The starting design is a 63-residue minibinder that lays its helix across a largely hydrophobic surface of an NAD(P)-dependent oxidoreductase from Actinomycetes. All structures and outcomes here come from a predictive model rather than measurement, so real binding may differ.

Target: MAKDADRLRAHQASHRWAPRWPLRPLAGQRVLVLGLGGIGRELARMLGALGVEVVGTRRSTGSVPEGVARVVQDDDGDAVEAELAGADAVVSCLPGTGSTRGWLDARRLALLPPHAVVVNVGRGTVVDTGALLAALEAGALRGAVLDVTDPEPLPADHPLWDRTDVVISPHTAALAVDEDDSIVALFADNLVRHLRGEPLLNTVSADRGY

Starting design: GRRWKVKIEETDDNTALVEITFTEDVNREIVGILAIVILFLLMRDFPDDNHKAFFYVRRVSSS

Predicted starting complex, target first:
Amino acid sequence: MAKDADRLRAHQASHRWAPRWPLRPLAGQRVLVLGLGGIGRELARMLGALGVEVVGTRRSTGSVPEGVARVVQDDDGDAVEAELAGADAVVSCLPGTGSTRGWLDARRLALLPPHAVVVNVGRGTVVDTGALLAALEAGALRGAVLDVTDPEPLPADHPLWDRTDVVISPHTAALAVDEDDSIVALFADNLVRHLRGEPLLNTVSADRGY
Amino acid sequence: GRRWKVKIEETDDNTALVEITFTEDVNREIVGILAIVILFLLMRDFPDDNHKAFFYVRRVSSS
């Protein structure tokens, strides 16, 4: 078994009492999911079950999916902009089309609160990469998680790679395809690094497999 | 039972241990996305390097 999991448990066991540090409760936080297709719908269901207020966008009409507090039609610009302004995180699950290219542009990114996180797991072209970088450089966003990028692959010298508020996570970052404990290993390594005051490891090594 | 669950535990060094368990029929990519979103939502009020959440994600292979 991974000895890193044992070290984590031993650390916790050695502290019978510890000062609480305040986590912000998930209840009352809002996530805007762009696109309620398969991935978006399942993510919304899981977040909703945890007490997160999920707002979803879609083109179609129909019943409100499980876990979604409300649906906004993606062509209702005023409603979409109101939801961007209130989002603690925006997660794009949108496909790559002519109508979705650059959908999260400089203007829409500027609507987000400065504590918001942008997550892109759909297609890289949905988020304007230059506008995202500019928003992060301005301190106008908390951070970004990019499972996809535009261009793909993101050039090795792109400034986003160097940002501590950006996680670039190419398809495999969340998964150990053949092992249950590969994410445990990354987590345990980062815990040790945190305790030593070292930089955390990111998940970009798979993109560098040239 | 439920095919997934989330458990969040605070530690004594300004970190949280986030444990997500799921069965093999749950899409692992969605679990990863969920983990990252949860991280940022929990840490909203502490946006610097000193307050971090760490993930422990485990697949339950038999249930």

Early in the binder's helix, I30, I33 and L34 meet a target helix bearing I39, L43, M46 and L47. Further along, the binder's F40 and L41 reach the target's strands, while its R44 forms a salt bridge with the target's D88. The binder's first strand adds contacts through W4 and V6.

Each trial mutates the binder and is compared with the current lead, initially this design.

## Trial 1: L41Q

What happens when L41Q puts an amide in the binder's helix?

Computed binding goes down sharply. The leucine sits among the target's L26, Q29, V31 and V52, and its backbone hydrogen-bonds to Q29. The variant cannot be placed reliably, plausibly because glutamine is too polar for this mostly greasy pocket.

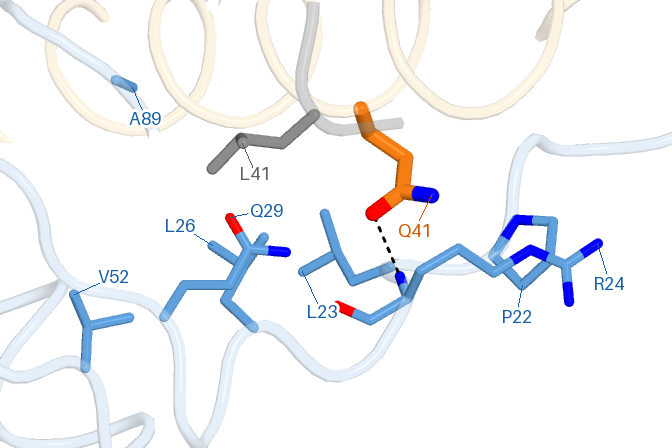
L41Q near the target's L26, Q29 and V52, with the old side chain gray, the new one orange and target residues blue. Dashes in these pictures mark polar contacts in a single prediction; the description keeps to bonds found in a majority of the models.

## Trial 2: P47W

How does the loop mutation P47W fare?

Predicted affinity is lower. The proline only grazes the target's R142, and the variant's position is uncertain. So light a contact explains little, though proline's rigidity may help shape the loop.

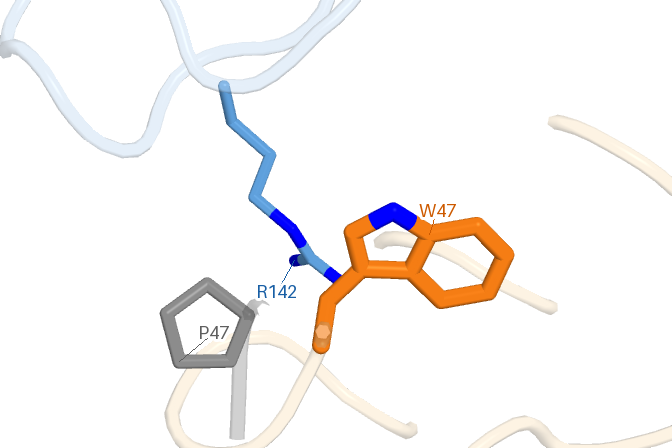
P47W by the target's R142, with the variant laid onto the earlier pose.

## Trial 3: E9D and L41F

What follows from E9D in the first strand together with L41F in the helix?

Predicted affinity decreases greatly, and no dependable pose emerges. The binder's E9 has no lasting target contact, so suspicion falls on position 41, though the pair is not separated. Phenylalanine is hydrophobic, but its ring may fit poorly between the target's L26, V31 and V52.

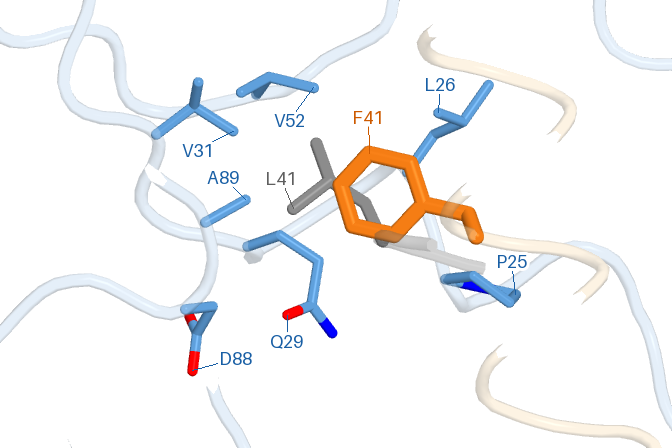
L41F among the target's L26, Q29, V31 and V52.

## Trial 4: L34M

Does L34M, a swap of similar-sized helix residues, make a difference?

The variant is inferior by the score. Leucine nestles against the target's L43, M46 and L47, whereas the methionine version has no well-defined placement. A branched side chain may fill this patch better than a flexible, linear one.

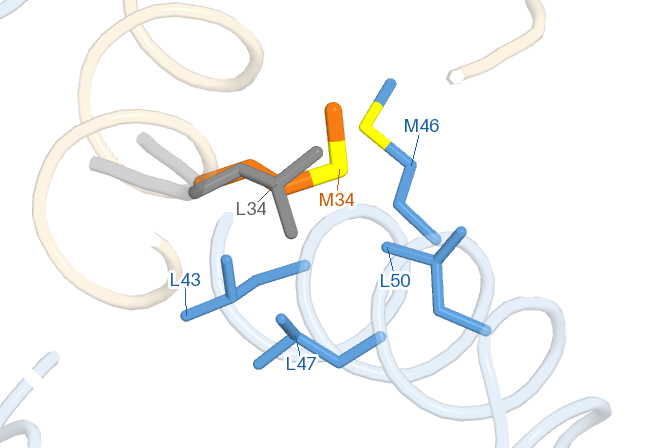
L34M facing the target's L43, M46, L47 and L50.

## Trial 5: F46H

What does F46H do in the loop after the helix?

Computed binding goes up, making this the current lead. Phenylalanine only brushes the target's P22, while histidine rests against its W21. The binder also shifts, letting its E10 contact the target's P22 and hydrogen-bond to the L23 backbone, and its N14 reach the target's R20. A smaller, more polar ring may suit this edge of the site.

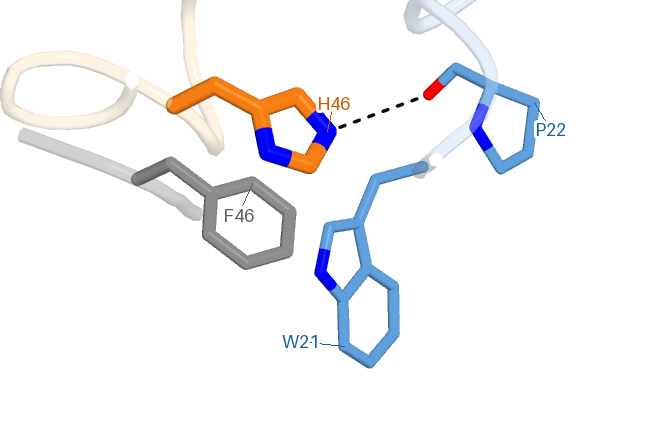
F46H beside the target's W21 and P22.

## Trial 6: L17Q and F22L

How do L17Q and F22L, both in the second strand, affect the design?

Predicted affinity is far lower. Position 17 makes no sustained target contact either way, while position 22 loses its contact with the target's V177. As the binder moves, its R3 loses a salt bridge to the target's E42 and its E29 nears the like-charged target D147. Either mutation could be responsible, perhaps by disturbing the binder's own fold.

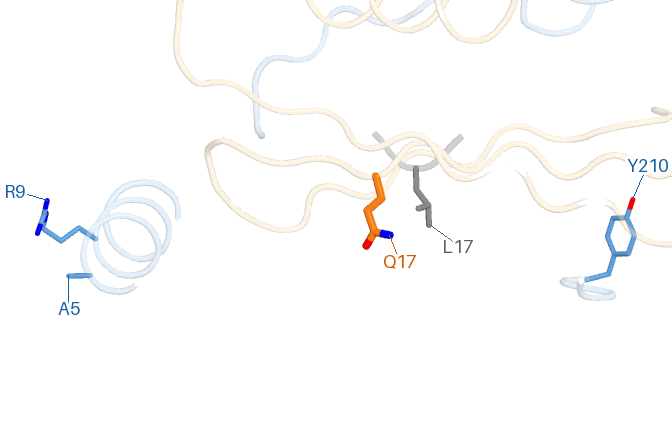
L17Q with the target's A5, R9 and Y210.

## Trial 7: D49W and R59N

What comes of pairing D49W in a loop with R59N in the third strand?

Predicted affinity decreases. Position 49 trades a glancing contact with the target's W21 for one with R142. Position 59 gives up a salt bridge to the target's E179 and merely skims D181 and S182. Losing that charge pair may matter, but the binder also shifts, and neither mutation is tested alone.

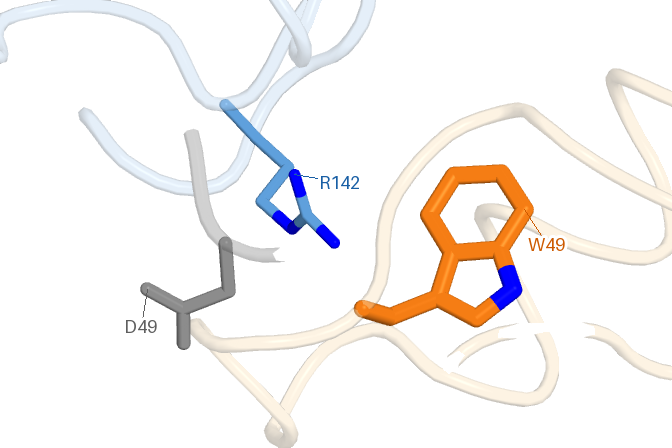
D49W near the target's R142, with the old binder laid onto the new pose.

## Trial 8: F40Y and L41M

How do the neighboring helix mutations F40Y and L41M turn out?

The pair is far inferior by the score, leaving the binder's placement in doubt. Tyrosine adds a hydroxyl to a ring that lies against the target's V117, R142 and V145, and methionine replaces the leucine beside the target's V31. Either might fit badly, though every replacement of the binder's L41 has now accompanied a large drop.

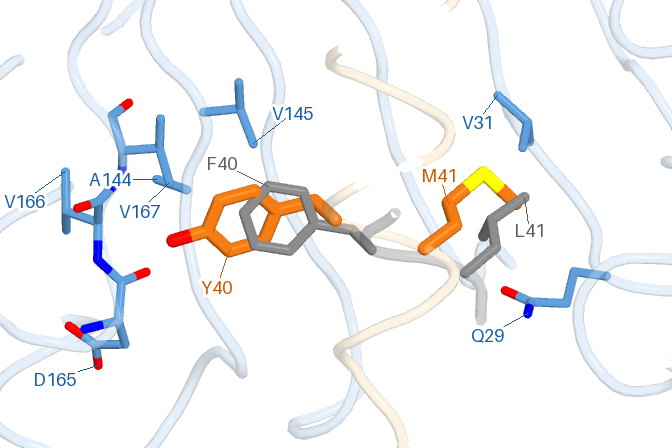
F40Y and L41M with the target's Q29, V31, V145 and V167.

## Trial 9: R44H

What is the effect of R44H, late in the helix?

Computed binding goes down. Arginine lies against the target's R24 and H115 and forms a salt bridge with D88. Histidine instead touches the target's P22 and hydrogen-bonds to its backbone. Shorter and mostly uncharged, it probably cannot replace the link to D88, even though it avoids arginine's like-charge clash with R24.

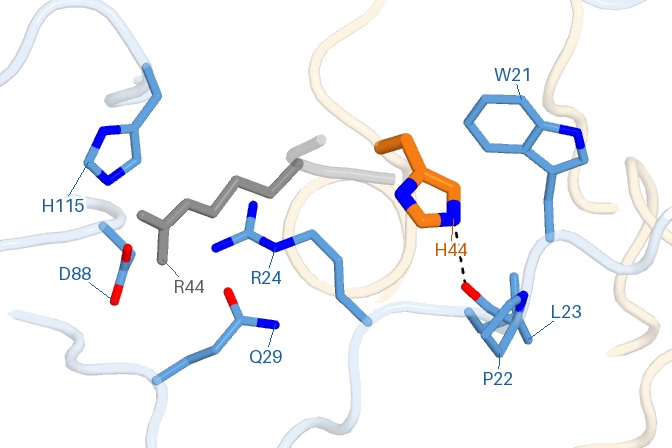
R44H amid the target's P22, R24, D88 and H115.

## Trial 10: I8T and F40L

Where do I8T in the first strand and F40L in the helix leave the design?

Predicted affinity falls steeply, and the model cannot settle on a pose. Threonine brings a hydroxyl to where isoleucine touches the target's L26, and leucine replaces the ring against the target's V117, R142 and V145. Weaker hydrophobic contact at position 8 is one possible cause, but the two effects cannot be separated.

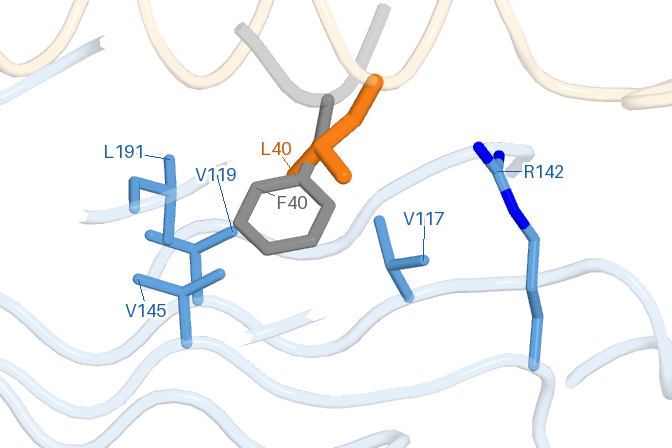
F40L near the target's V117, R142 and V145.

## Trial 11: E10Y and L42A

What results from combining E10Y in the first strand with L42A in the helix?

Computed binding goes down a long way. Tyrosine still touches the target's L23 but loses glutamate's salt bridge to R20 and hydrogen bond to the L23 backbone. Alanine keeps a backbone hydrogen bond with the target's R24 but no longer reaches L26. Both changes loosen the hold on the same target loop, and either could contribute.

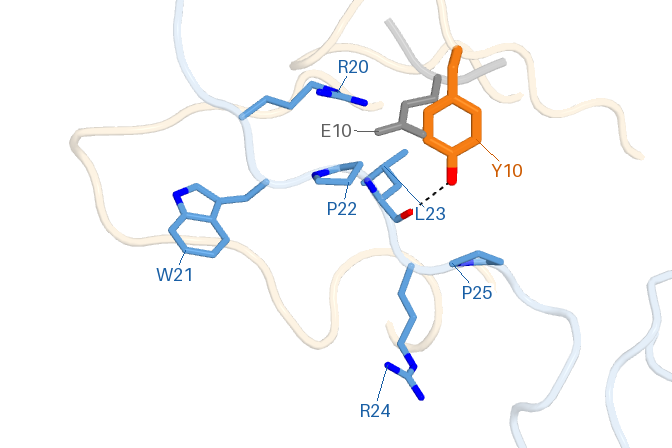
E10Y along the target's loop from R20 to P25.

## Trial 12: F40A and S63N

How does the binder respond to F40A in the helix plus S63N at its C-terminus?

Predicted affinity increases, and both mutations enter the current lead. Alanine touches the target's V117, giving up the ring's contacts with R142 and V145, while position 63 has no regular contact before or after. The binder resettles, bringing its V37 against the target's L43 and V91 and its E10 against the target's W21. Removing bulk may let the helix seat better, although F40A is not tested alone.

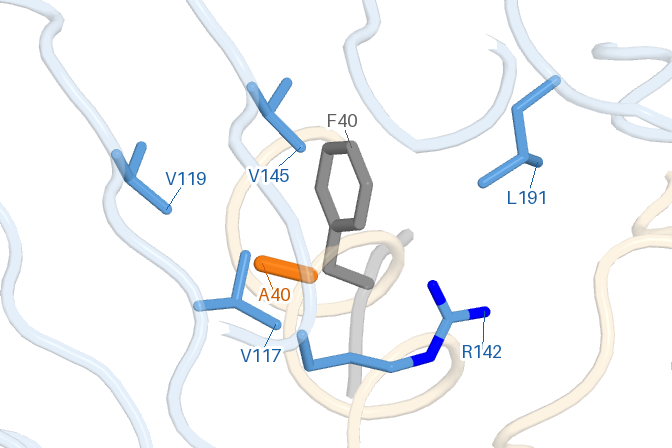
F40A facing the target's V117, V119, R142 and V145.

## Trial 13: N27K and M43I

What do N27K, just before the helix, and M43I, within it, bring?

By the score, this variant is inferior. Lysine loses asparagine's faint contact with the target's Y210. Isoleucine keeps the backbone hydrogen bond to the target's R142 and also leans against that residue, while the binder's E10 leaves the target's L23. These small changes give no clear explanation.

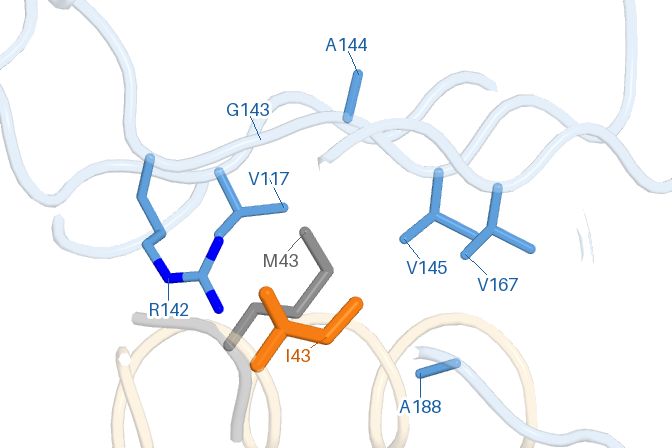
M43I beside the target's R142, G143 and V145.

## Trial 14: E29S and I30P

What happens with E29S and I30P near the start of the helix?

Predicted affinity is much lower, with no trustworthy pose. The glutamate only grazes the target's I39, but the isoleucine fits against I39, E42 and M46. Proline offers less hydrophobic surface and lacks a backbone amide hydrogen, making it the likelier cause, though it is not isolated.

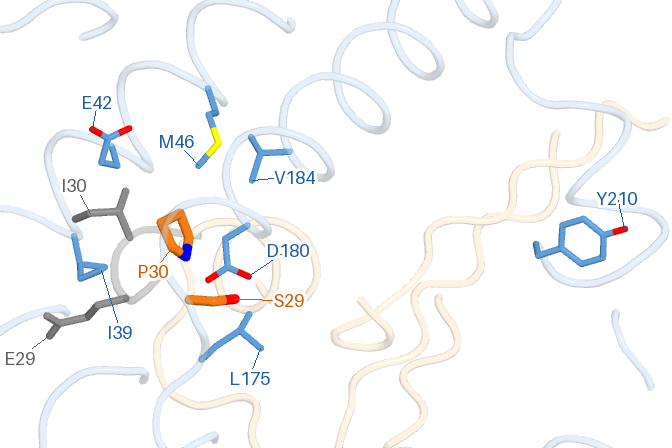
E29S and I30P near the target's I39, E42 and M46.

## Trial 15: A40W

How does A40W, a large ring in the helix, compare with the current lead?

Computed binding goes down heavily. Where alanine touches the target's V117, tryptophan also reaches R142, G143 and V145 and makes a backbone hydrogen bond to R142. Yet the binder's V37 comes away from the target's L43 and V91. The ring may prop the helix out of place, so more contact at one position need not mean a better fit.

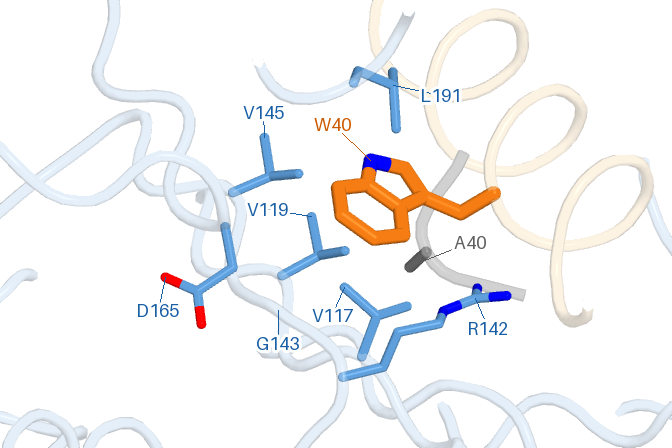
A40W against the target's V117, R142, G143 and V145.

## Trial 16: M43R

What does M43R, a positive charge in the helix, do?

Predicted affinity decreases. Arginine retains the backbone hydrogen bond to the target's R142 and adds a hydrogen bond to the T164 backbone, but its charge sits close to that of R142. Repulsion may contribute. As in the variant carrying the uncharged M43I, the binder's E10 also leaves the target's L23, so charge may not be the whole story.

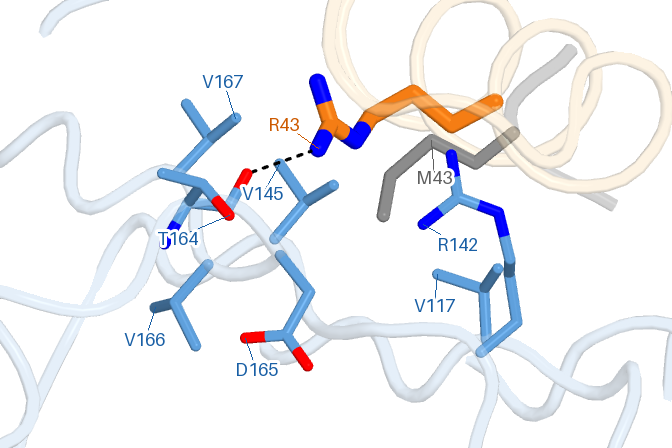
M43R near the target's R142, T164 and D165.

## Trial 17: I8E and D49F

How do I8E in the first strand and D49F in a loop fare together?

The result is greatly inferior by the score. Glutamate loses isoleucine's contact with the target's L26. Phenylalanine turns to the target's W21, abandoning aspartate's salt bridge to R142 and hydrogen bond to T164. Either loss could matter, though the result agrees with the I8T variant in suggesting that position 8 prefers a hydrophobic residue.

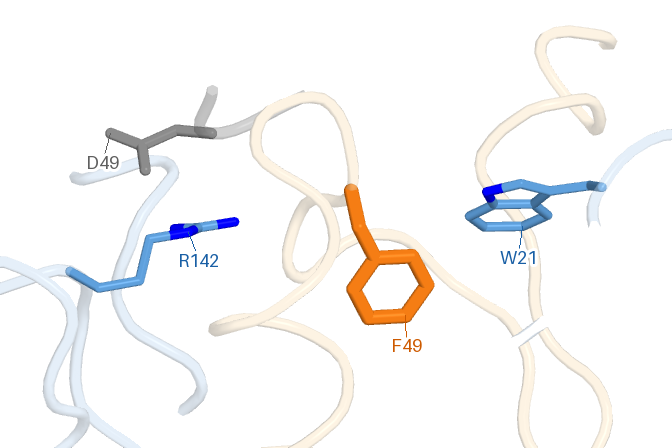
D49F with the target's W21 and R142, the old binder laid onto the new pose.

## Trial 18: D45S and H51V

What follows from D45S at the helix's end and H51V in the loop beyond?

Predicted affinity is higher, and this becomes the current lead. Aspartate only brushes the target's Q29, whereas serine hydrogen-bonds to Q29 and the P25 backbone. Position 51 swaps a light touch on the target's A188 for one on R142. The binder's D49 exchanges its salt bridge with the target's R142 for a backbone hydrogen bond. The small serine hydroxyl plausibly anchors the helix end, but the credit belongs to the pair.

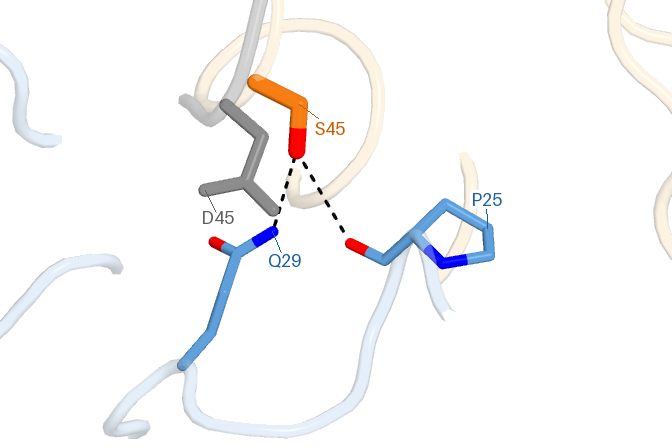
D45S beside the target's P25 and Q29.

## The resulting design

The best design overall carries F40A, D45S, F46H, H51V and S63N. Its predicted affinity is far higher than that of the start, and its interface is modelled with confidence.

Final design: GRRWKVKIEETDDNTALVEITFTEDVNREIVGILAIVILALLMRSHPDDNVKAFFYVRRVSSN

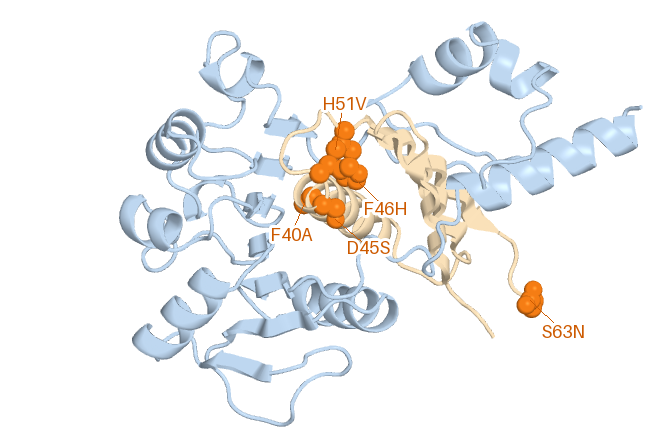
The whole final complex, target pale blue and binder pale orange, with side chains that differ from the start as orange spheres.

## What this target wants

The predictions favor a helix with a branched, hydrophobic face. The binder's I30, I33, L34 and V37 cover the target helix from I39 to L47, while the binder's I36 and L39 meet the target's V145. Leucine is favored at binder position 34, and especially at 41, beside the target's L26 and V31. Position 40 appears to suit a small residue such as alanine. From the first strand, the binder's W4, V6 and I8 extend the hydrophobic cover to the target's L50 and L26.

Around the helix end, the predictions favor well-placed polar groups: arginine at binder position 44 for the target's D88, histidine at 46, and probably serine at 45 for the target's Q29. The binder's M43, H46 and D49 hold the target's R142 through backbone hydrogen bonds.

The predictions disfavor glutamine at binder position 41, methionine at 34, tryptophan at 40 or 47, arginine at 43 and histidine at 44. Paired mutations suggest, less firmly, avoiding other replacements at 41, polar residues at 8, proline at 30 and aromatic rings at 49.